# Tuning a nanobody against a PhoU domain-containing protein

The target was a PhoU domain-containing protein from Eubacteriales. The site was a mostly helical surface, bordered by loops, that mixed aromatic, aliphatic and acidic side chains.

Target sequence: MYDIRDVLSKGIEVAKKKRAIYEKIKENSGDVRVRMMVQVMIIAVDTDIKHYQNMIANITDEMAEAIDFGTYDKISSLVNQFSRLFTAPQIRDRKILLDYAIEIEKSIYALLVDIKGRLVTSELITSSISYYVLIEMIETKQAFITELEAFKQIQNTT

Starting nanobody: QVQLVESGGGSVQAGGSLRLSCAASGVISGIKFMGWFRQAPGKQREFVAAINLKSGKTYYADSVKGRFTITRDNAKNTMYLQMDSLKPEDTAVYYCNAYERDYDYNNYLYWGQGTQVTVSS

A model of the two together, with the target as the first chain:
């Protein structure tokens, strides 16, 4: 049986792949400002992973309601397809790194919205914990994108 | 350690209005979301509306969007669901609900006892 904890585990998979890309960018860069910004992104990814792990550990079997296997299979397929599209870009400076970071976060945001939409159209979105976890993940991503876009605006004026 | 008490349910004709209230008491500082779920006889409980208590952002099921409005009175620790243009399909027991995450990242889910809403054709 599948529930929201399995969806969170998929979220951890995506975060770990993103982390690996950032580690590769950091390893390959000679520019200290790029490495410092990448390290900030890695810390943000590790914060997300810890948050998802804590949610999984603290959602009980009694709280968690089953997700229909067909619905979960579609969600798992979407996450796997999304993960196949991860590529390490050529990063020449902080501006390109920041553009990449904003793009990937917006793509993850769109993925979360799609997952929520599939769960809402399933009669299994009757679970309050599944719904609250998904909107918290979406809101957290939206806030992070806003922070990155604000930082981009500062970079463009210097 | 959070108690939720609903009120305001009742019977109304199609096209009518009702306002549900949910009073929260106890240790409420960790609550992130409050919301409404409903269950009709023989059906699974379904999401109706929710509010983020910090940001004030609201969420609605498609079936109630434009007809129902969720609000909160922060001073009274009370959440409201204004239900307008009611349909027979809205007939259900309505449950107030709260989601908490504490300092230790434990998740808690609280339910009220429910209030009946009946909409006659």
């Amino acid at each position: 049986m599948y529930d929201i904890r399995d969806v969170l585990s998929k979220g951890i998979e995506v975060a770990k792949k993103k982390r690996a890309i950032y580690e590769k960018i950091k390893e390959n860069s000679g520019d200290v400002r790029v490495r410092m910004m990448v390290q900030v992104m890695i810390i943000a990814v590790d914060t997300d992973i810890k948050h998802y792990q804590n949610m999984i550990a603290n959602i009980t079997d009694e709280m968690a309601e089953a997700i229909d296997f067909g619905t979960y299979d579609k969600i798992s397929s979407l996450v796997n397809q999304f993960s196949r599209l991860f590529t390490a870009p050529q990063i020449r400076d902080r501006k390109i790194l920041l553009d990449y970071a904003i793009e990937i976060e917006k793509s993850i945001y769109a993925l979360l919205v799609d997952i929520k939409g599939r769960l809402v159209t399933s009669e299994l979105i009757t679970s309050s914990i599944s719904y609250y976890v998904l909107i918290e993940m979406i809101e957290t991503k939206q806030a992070f994108i806003t922070e990155l876009e604000a930082f981009k605006q500062i970079q463009n004026t210097t | 350690q959070v108690q939720l008490v609903e009120s305001g349910g009742g019977s109304v004709q199609a096209g009518g209005s009702l306002r549900l209230s949910c009073a929260a008491s106890g240790v409420i500082s960790g609550i992130k979301f409050m919301g409404w779920f409903r269950q009709a006889p023989g059906k699974q409980r379904e999401f109706v509306a929710a509010i983020n208590l910090k940001s004030g952002k609201t969420y609605y099921a498609d079936s109630v969007k434009g007809r129902f409005t969720i609000t909160r009175d922060n001073a009274k620790n009370t959440m409201y669901l204004q239900m307008d243009s009611l349909k027979p399909e809205d007939t259900a027991v309505y449950y107030c609900n709260a989601y908490e995450r504490d300092y230790d990242y434990n998740n808690y889910l609280y339910w009220g006892q429910g209030t009946q809403v009946t909409v006659s054709s």

All structures and binding effects here were computed, not measured. Numbering runs sequentially along each chain rather than following an antibody scheme. Each round modified the incumbent, the best design up to that point.

## Round 1: F33R

The F33R substitution was predicted to reduce affinity sharply. The binder's Phe33, in CDR1, had lain against target Tyr132, Ile135, Glu136 and Glu139, whereas the arginine variant had no reliable pose. Despite the nearby glutamates, a flat hydrophobic ring apparently suited this patch better than a positive charge.

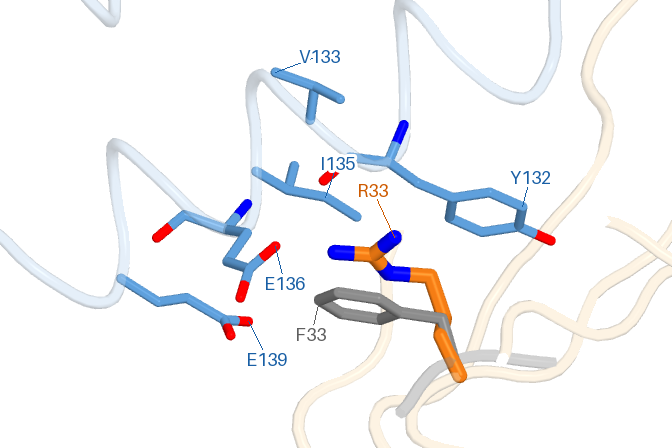
F33R overlaid on the earlier pose near target Tyr132, Ile135, Glu136 and Glu139, with the old side chain gray, the new one orange and target residues blue. Each close-up shows one of several predicted models, with close polar atoms joined by dashes; the text goes by what most predictions agree on, which may be fewer bonds.

## Round 2: K57S

Within the binder, the K57S change did not appreciably alter predicted affinity. Lys57 in CDR2 had hydrogen-bonded to target Gln142, while serine only grazed Glu139. That bond seemed dispensable, but without a gain the incumbent stayed.

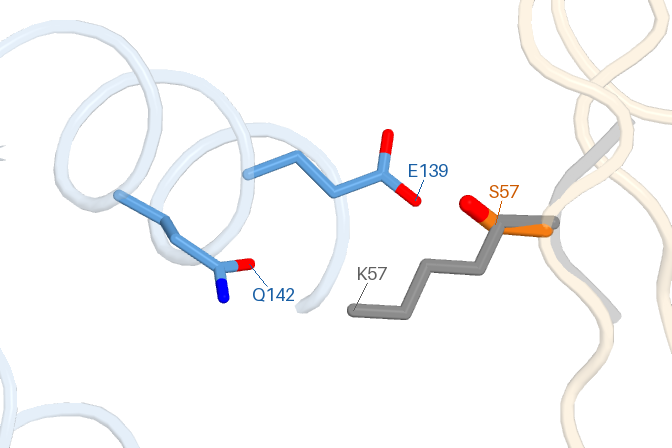
K57S with target Glu139 and Gln142.

## Round 3: Y99V

Introducing Y99V into the binder greatly decreased its predicted affinity. Tyr99 in CDR3 had rested on target Ile129 and Tyr132. Valine, probably too short to cover them, left the pose uncertain.

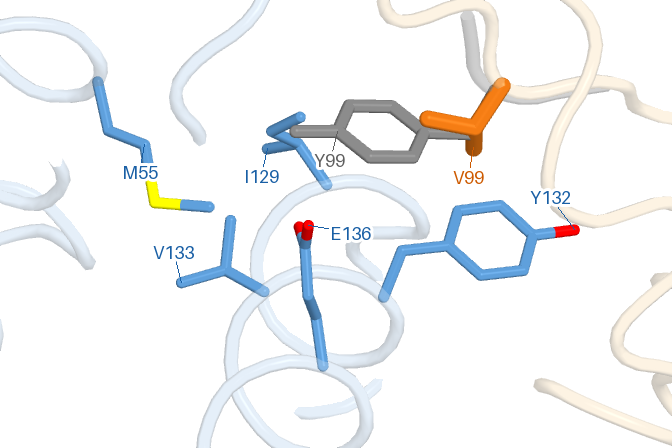
Y99V overlaid on the earlier pose, near target Ile129, Tyr132, Val133 and Glu136.

## Round 4: N97R

The N97R substitution reduced computed affinity. Asn97 in CDR3 had hydrogen-bonded to target Ser128 and Tyr132 and pressed against the latter. No dependable pose emerged with arginine, which was plausibly too long for a spot suited to a compact polar group.

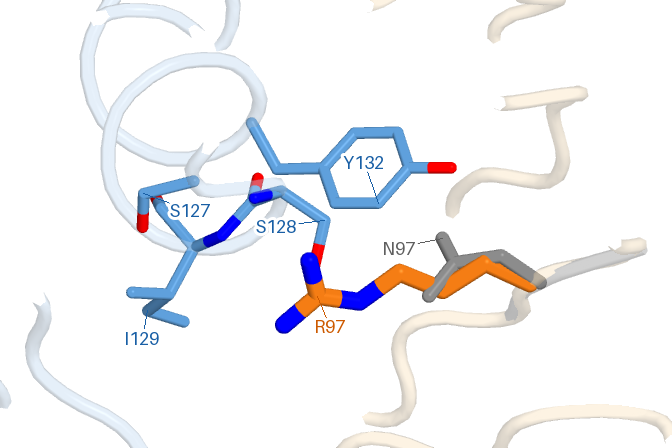
N97R overlaid on the earlier pose, near target Ser128, Ile129 and Tyr132.

## Round 5: F33L

The F33L change decreased the binder's predicted affinity, and the complex could not be modelled with confidence. Leucine kept the hydrophobicity but lacked the broad face that phenylalanine had offered target Tyr132 and Ile135. Together with round 1, this suggested that ring shape mattered.

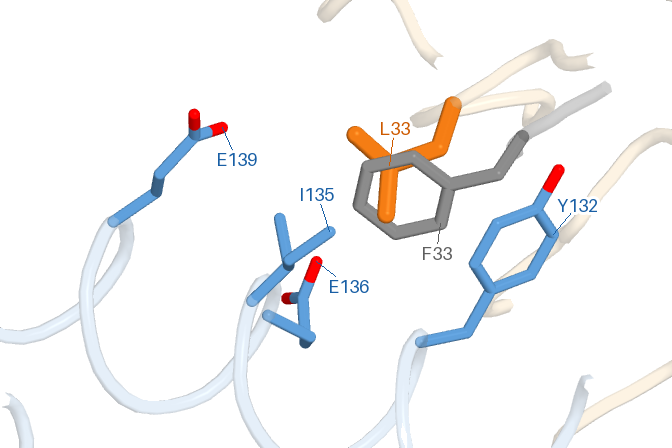
F33L with target Tyr132, Ile135, Glu136 and Glu139.

## Round 6: N107P

Introducing N107P greatly increased predicted affinity, making this variant the incumbent. Asn107 in CDR3 had contacted only target Met63, while proline also nestled against Asn58 and Ile59. Its nonpolar ring probably suited this patch and may have stiffened the loop.

Other contacts shifted too. Binder Tyr99 gained a hydrogen bond to target Glu136, and the backbone of binder Asp104 gained one to Asn54. Binder Arg101 left target His51 and packed against Glu136, which lost its salt bridge with binder Lys32.

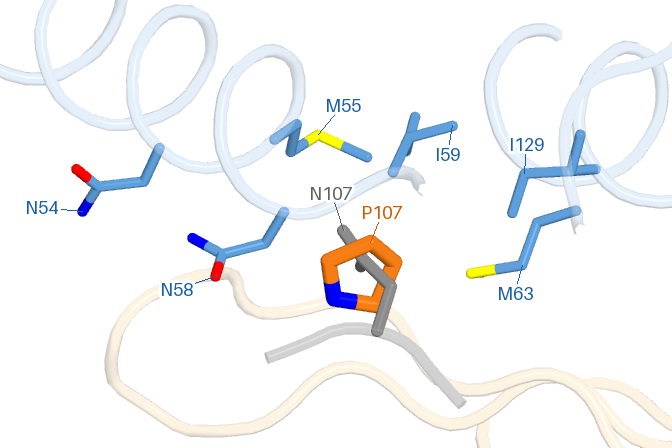
N107P with target Asn58, Ile59, Met63 and their neighbors.

## Round 7: Y105R

The Y105R substitution was predicted to reduce affinity severely. In the incumbent, Tyr105 of CDR3 sat against target His51 and Met55. The arginine variant lacked a trustworthy pose, perhaps because a flexible, charged chain could not stand in for the ring there.

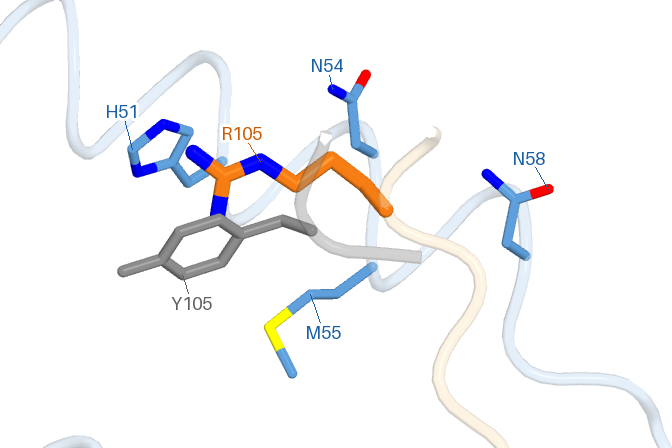
Y105R overlaid on the earlier pose, near target His51, Asn54, Met55 and Asn58.

## Round 8: Y108R

Within the binder, the Y108R change increased predicted affinity and was carried forward. Both side chains at this CDR3 position merely brushed target Met63, so direct contact did not explain the gain. The effect may have been indirect: binder Arg45 gained a hydrogen bond to the backbone of target Thr126, and binder Asn106 settled against Asn58.

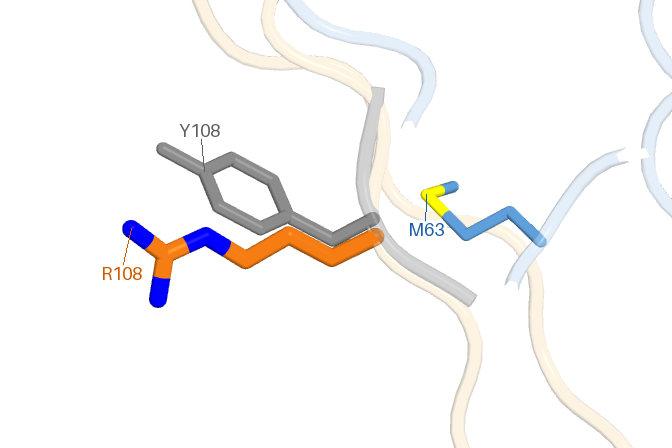
Y108R beside target Met63.

## Round 9: K54D

Introducing K54D left predicted affinity essentially unchanged, and it was not kept. Neither residue at this CDR2 position touched the target consistently, which probably explained why charge reversal was tolerated. Binder Tyr105 lost a hydrogen bond to target His51 at no evident cost.

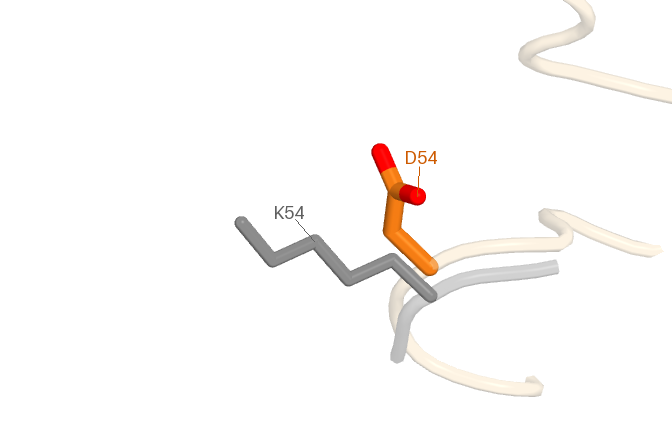
K54D, with no target residue close enough to draw.

## Round 10: L109V

The L109V substitution was about neutral for predicted affinity, so the incumbent stood. Leu109 in CDR3 had reached target Met63, Ile129 and Tyr132, while the shorter valine kept only Ile129. Binder Pro107 also lost contact with target Asn58 and Met63, though new packing between binder Tyr99 and target Glu136 may have compensated.

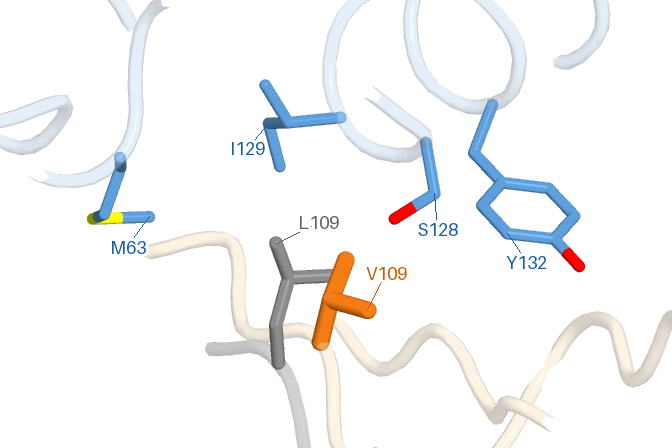
L109V with target Met63, Ser128, Ile129 and Tyr132.

## Round 11: Y99W, D104T and Y105N

Together, the CDR3 changes Y99W, D104T and Y105N decreased predicted affinity. Tryptophan kept Tyr99's contacts and added target Val133, but Thr104 lost the backbone hydrogen bond to target Asn54. Asn105 only skimmed target His51 and Asn54, whereas tyrosine had bonded to His51 and covered Met55. Losing that ring was a plausible cause, though no replacement was tested alone.

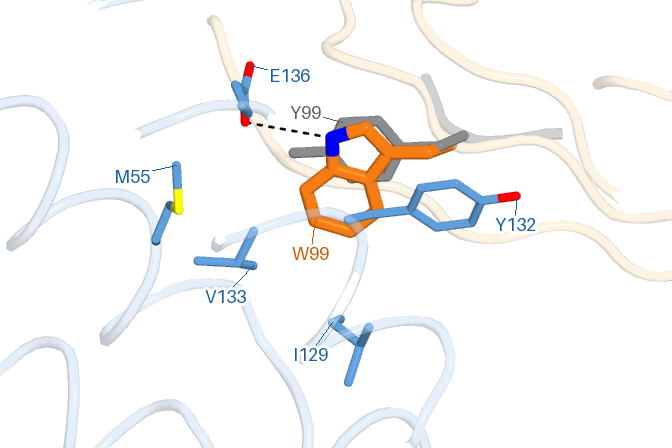
Y99W with target Ile129, Tyr132, Val133 and Glu136.

## Round 12: F33L, A50P and R101H

Introducing F33L, A50P and R101H greatly decreased predicted affinity and left no credible pose. The binder gave up the Phe33 ring and Arg101, which had contacted target Met55 and formed a salt bridge with Glu136. Ala50 in CDR2 had hardly touched target Tyr132, but proline might have distorted its strand. F33L had already hurt alone, while the other two effects could not be separated.

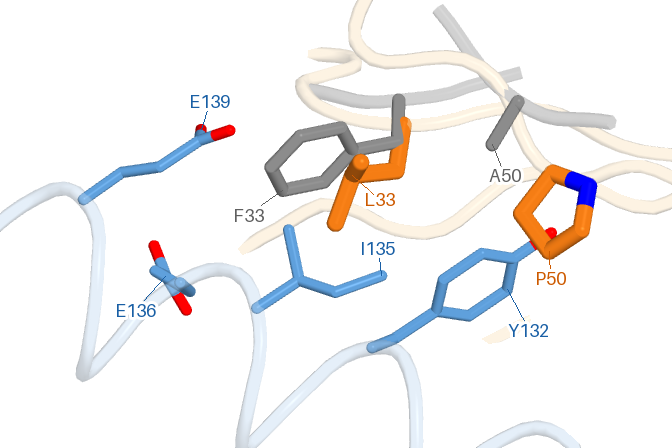
F33L and A50P with target Tyr132, Ile135, Glu136 and Glu139.

## Round 13: Y105M

The Y105M substitution reduced modelled affinity. Methionine lost tyrosine's hydrogen bond to target His51 and its packing against His51 and Met55, and only grazed Asn54. As with arginine, a flexible chain seemed a poor substitute for the ring.

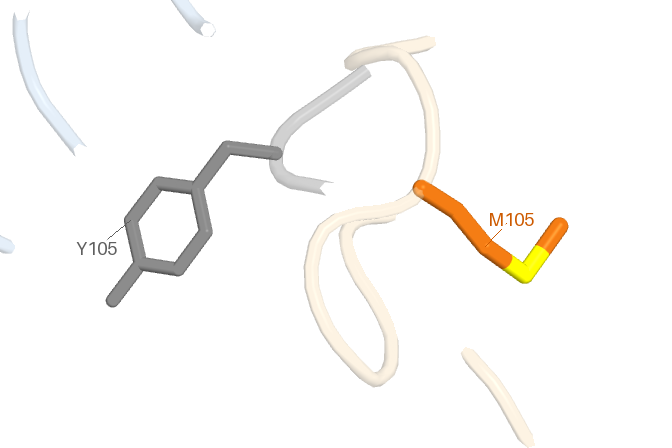
Y105M, with the old binder overlaid on the new pose and no target residue close enough to draw.

## Round 14: E100V, D104N and L109V

Within the binder, the combined E100V, D104N and L109V changes increased predicted affinity, and all three entered the incumbent. Position 100 of CDR3 made no lasting contact before or after. The backbone hydrogen bond from position 104 moved from target Asn54 to Asn58, and Val109 met target Ser128 and Ile129, giving up Met63 and Tyr132.

Since L109V alone had been neutral, the gain probably required at least one of the other replacements. Both removed a negative charge, which may have helped near an acidic target surface.

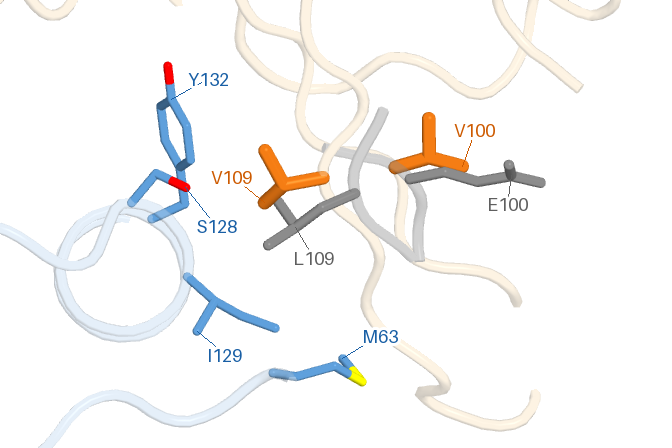
L109V and E100V with target Met63, Ser128, Ile129 and Tyr132.

## Round 15: G30Y

Introducing G30Y decreased predicted affinity, so the incumbent remained. Neither residue at this CDR1 position engaged the target steadily, and small shifts elsewhere, such as binder Asn104 returning from target Asn58 to Asn54, offered no clear explanation. The loop may have needed glycine's backbone freedom.

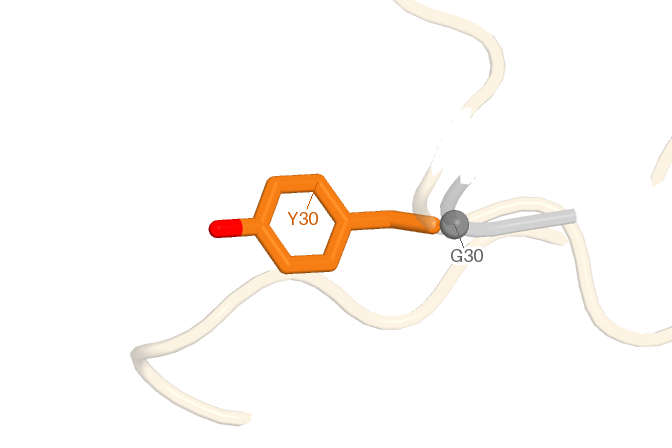
G30Y, with no target residue close enough to draw.

## What the predictions favored

The best design came from round 14 and carried E100V, D104N, N107P, Y108R and L109V, all in CDR3. Its interface was confidently modelled, and its predicted affinity was far above that of the starting nanobody.

Final nanobody: QVQLVESGGGSVQAGGSLRLSCAASGVISGIKFMGWFRQAPGKQREFVAAINLKSGKTYYADSVKGRFTITRDNAKNTMYLQMDSLKPEDTAVYYCNAYVRDYNYNPRVYWGQGTQVTVSS

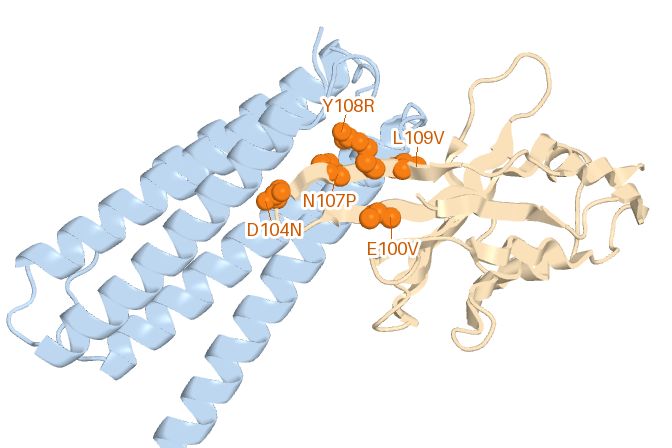
The final complex, with the target pale blue, the binder pale orange and side chains differing from the start as orange spheres.

The predictions favored aromatic rings at three binder positions: Phe33 over target Tyr132 and Ile135, Tyr99 against Tyr132 and Glu136, and Tyr105 against His51 and Met55. They preferred compact, polar Asn97 beside target Tyr132, and Pro107, the clearest single gain, against Ile59. Arg108 helped for less obvious reasons, and position 109 accepted either leucine or valine.

Binder Arg45 and Arg101 held salt bridges to target Glu65 and Glu136, while binder Asn52 and Tyr59 hydrogen-bonded to Glu139, though none was tested alone. The changes to avoid were arginine at binder positions 33, 97 or 105, nonaromatic substitutes for the three rings, and tyrosine in place of Gly30.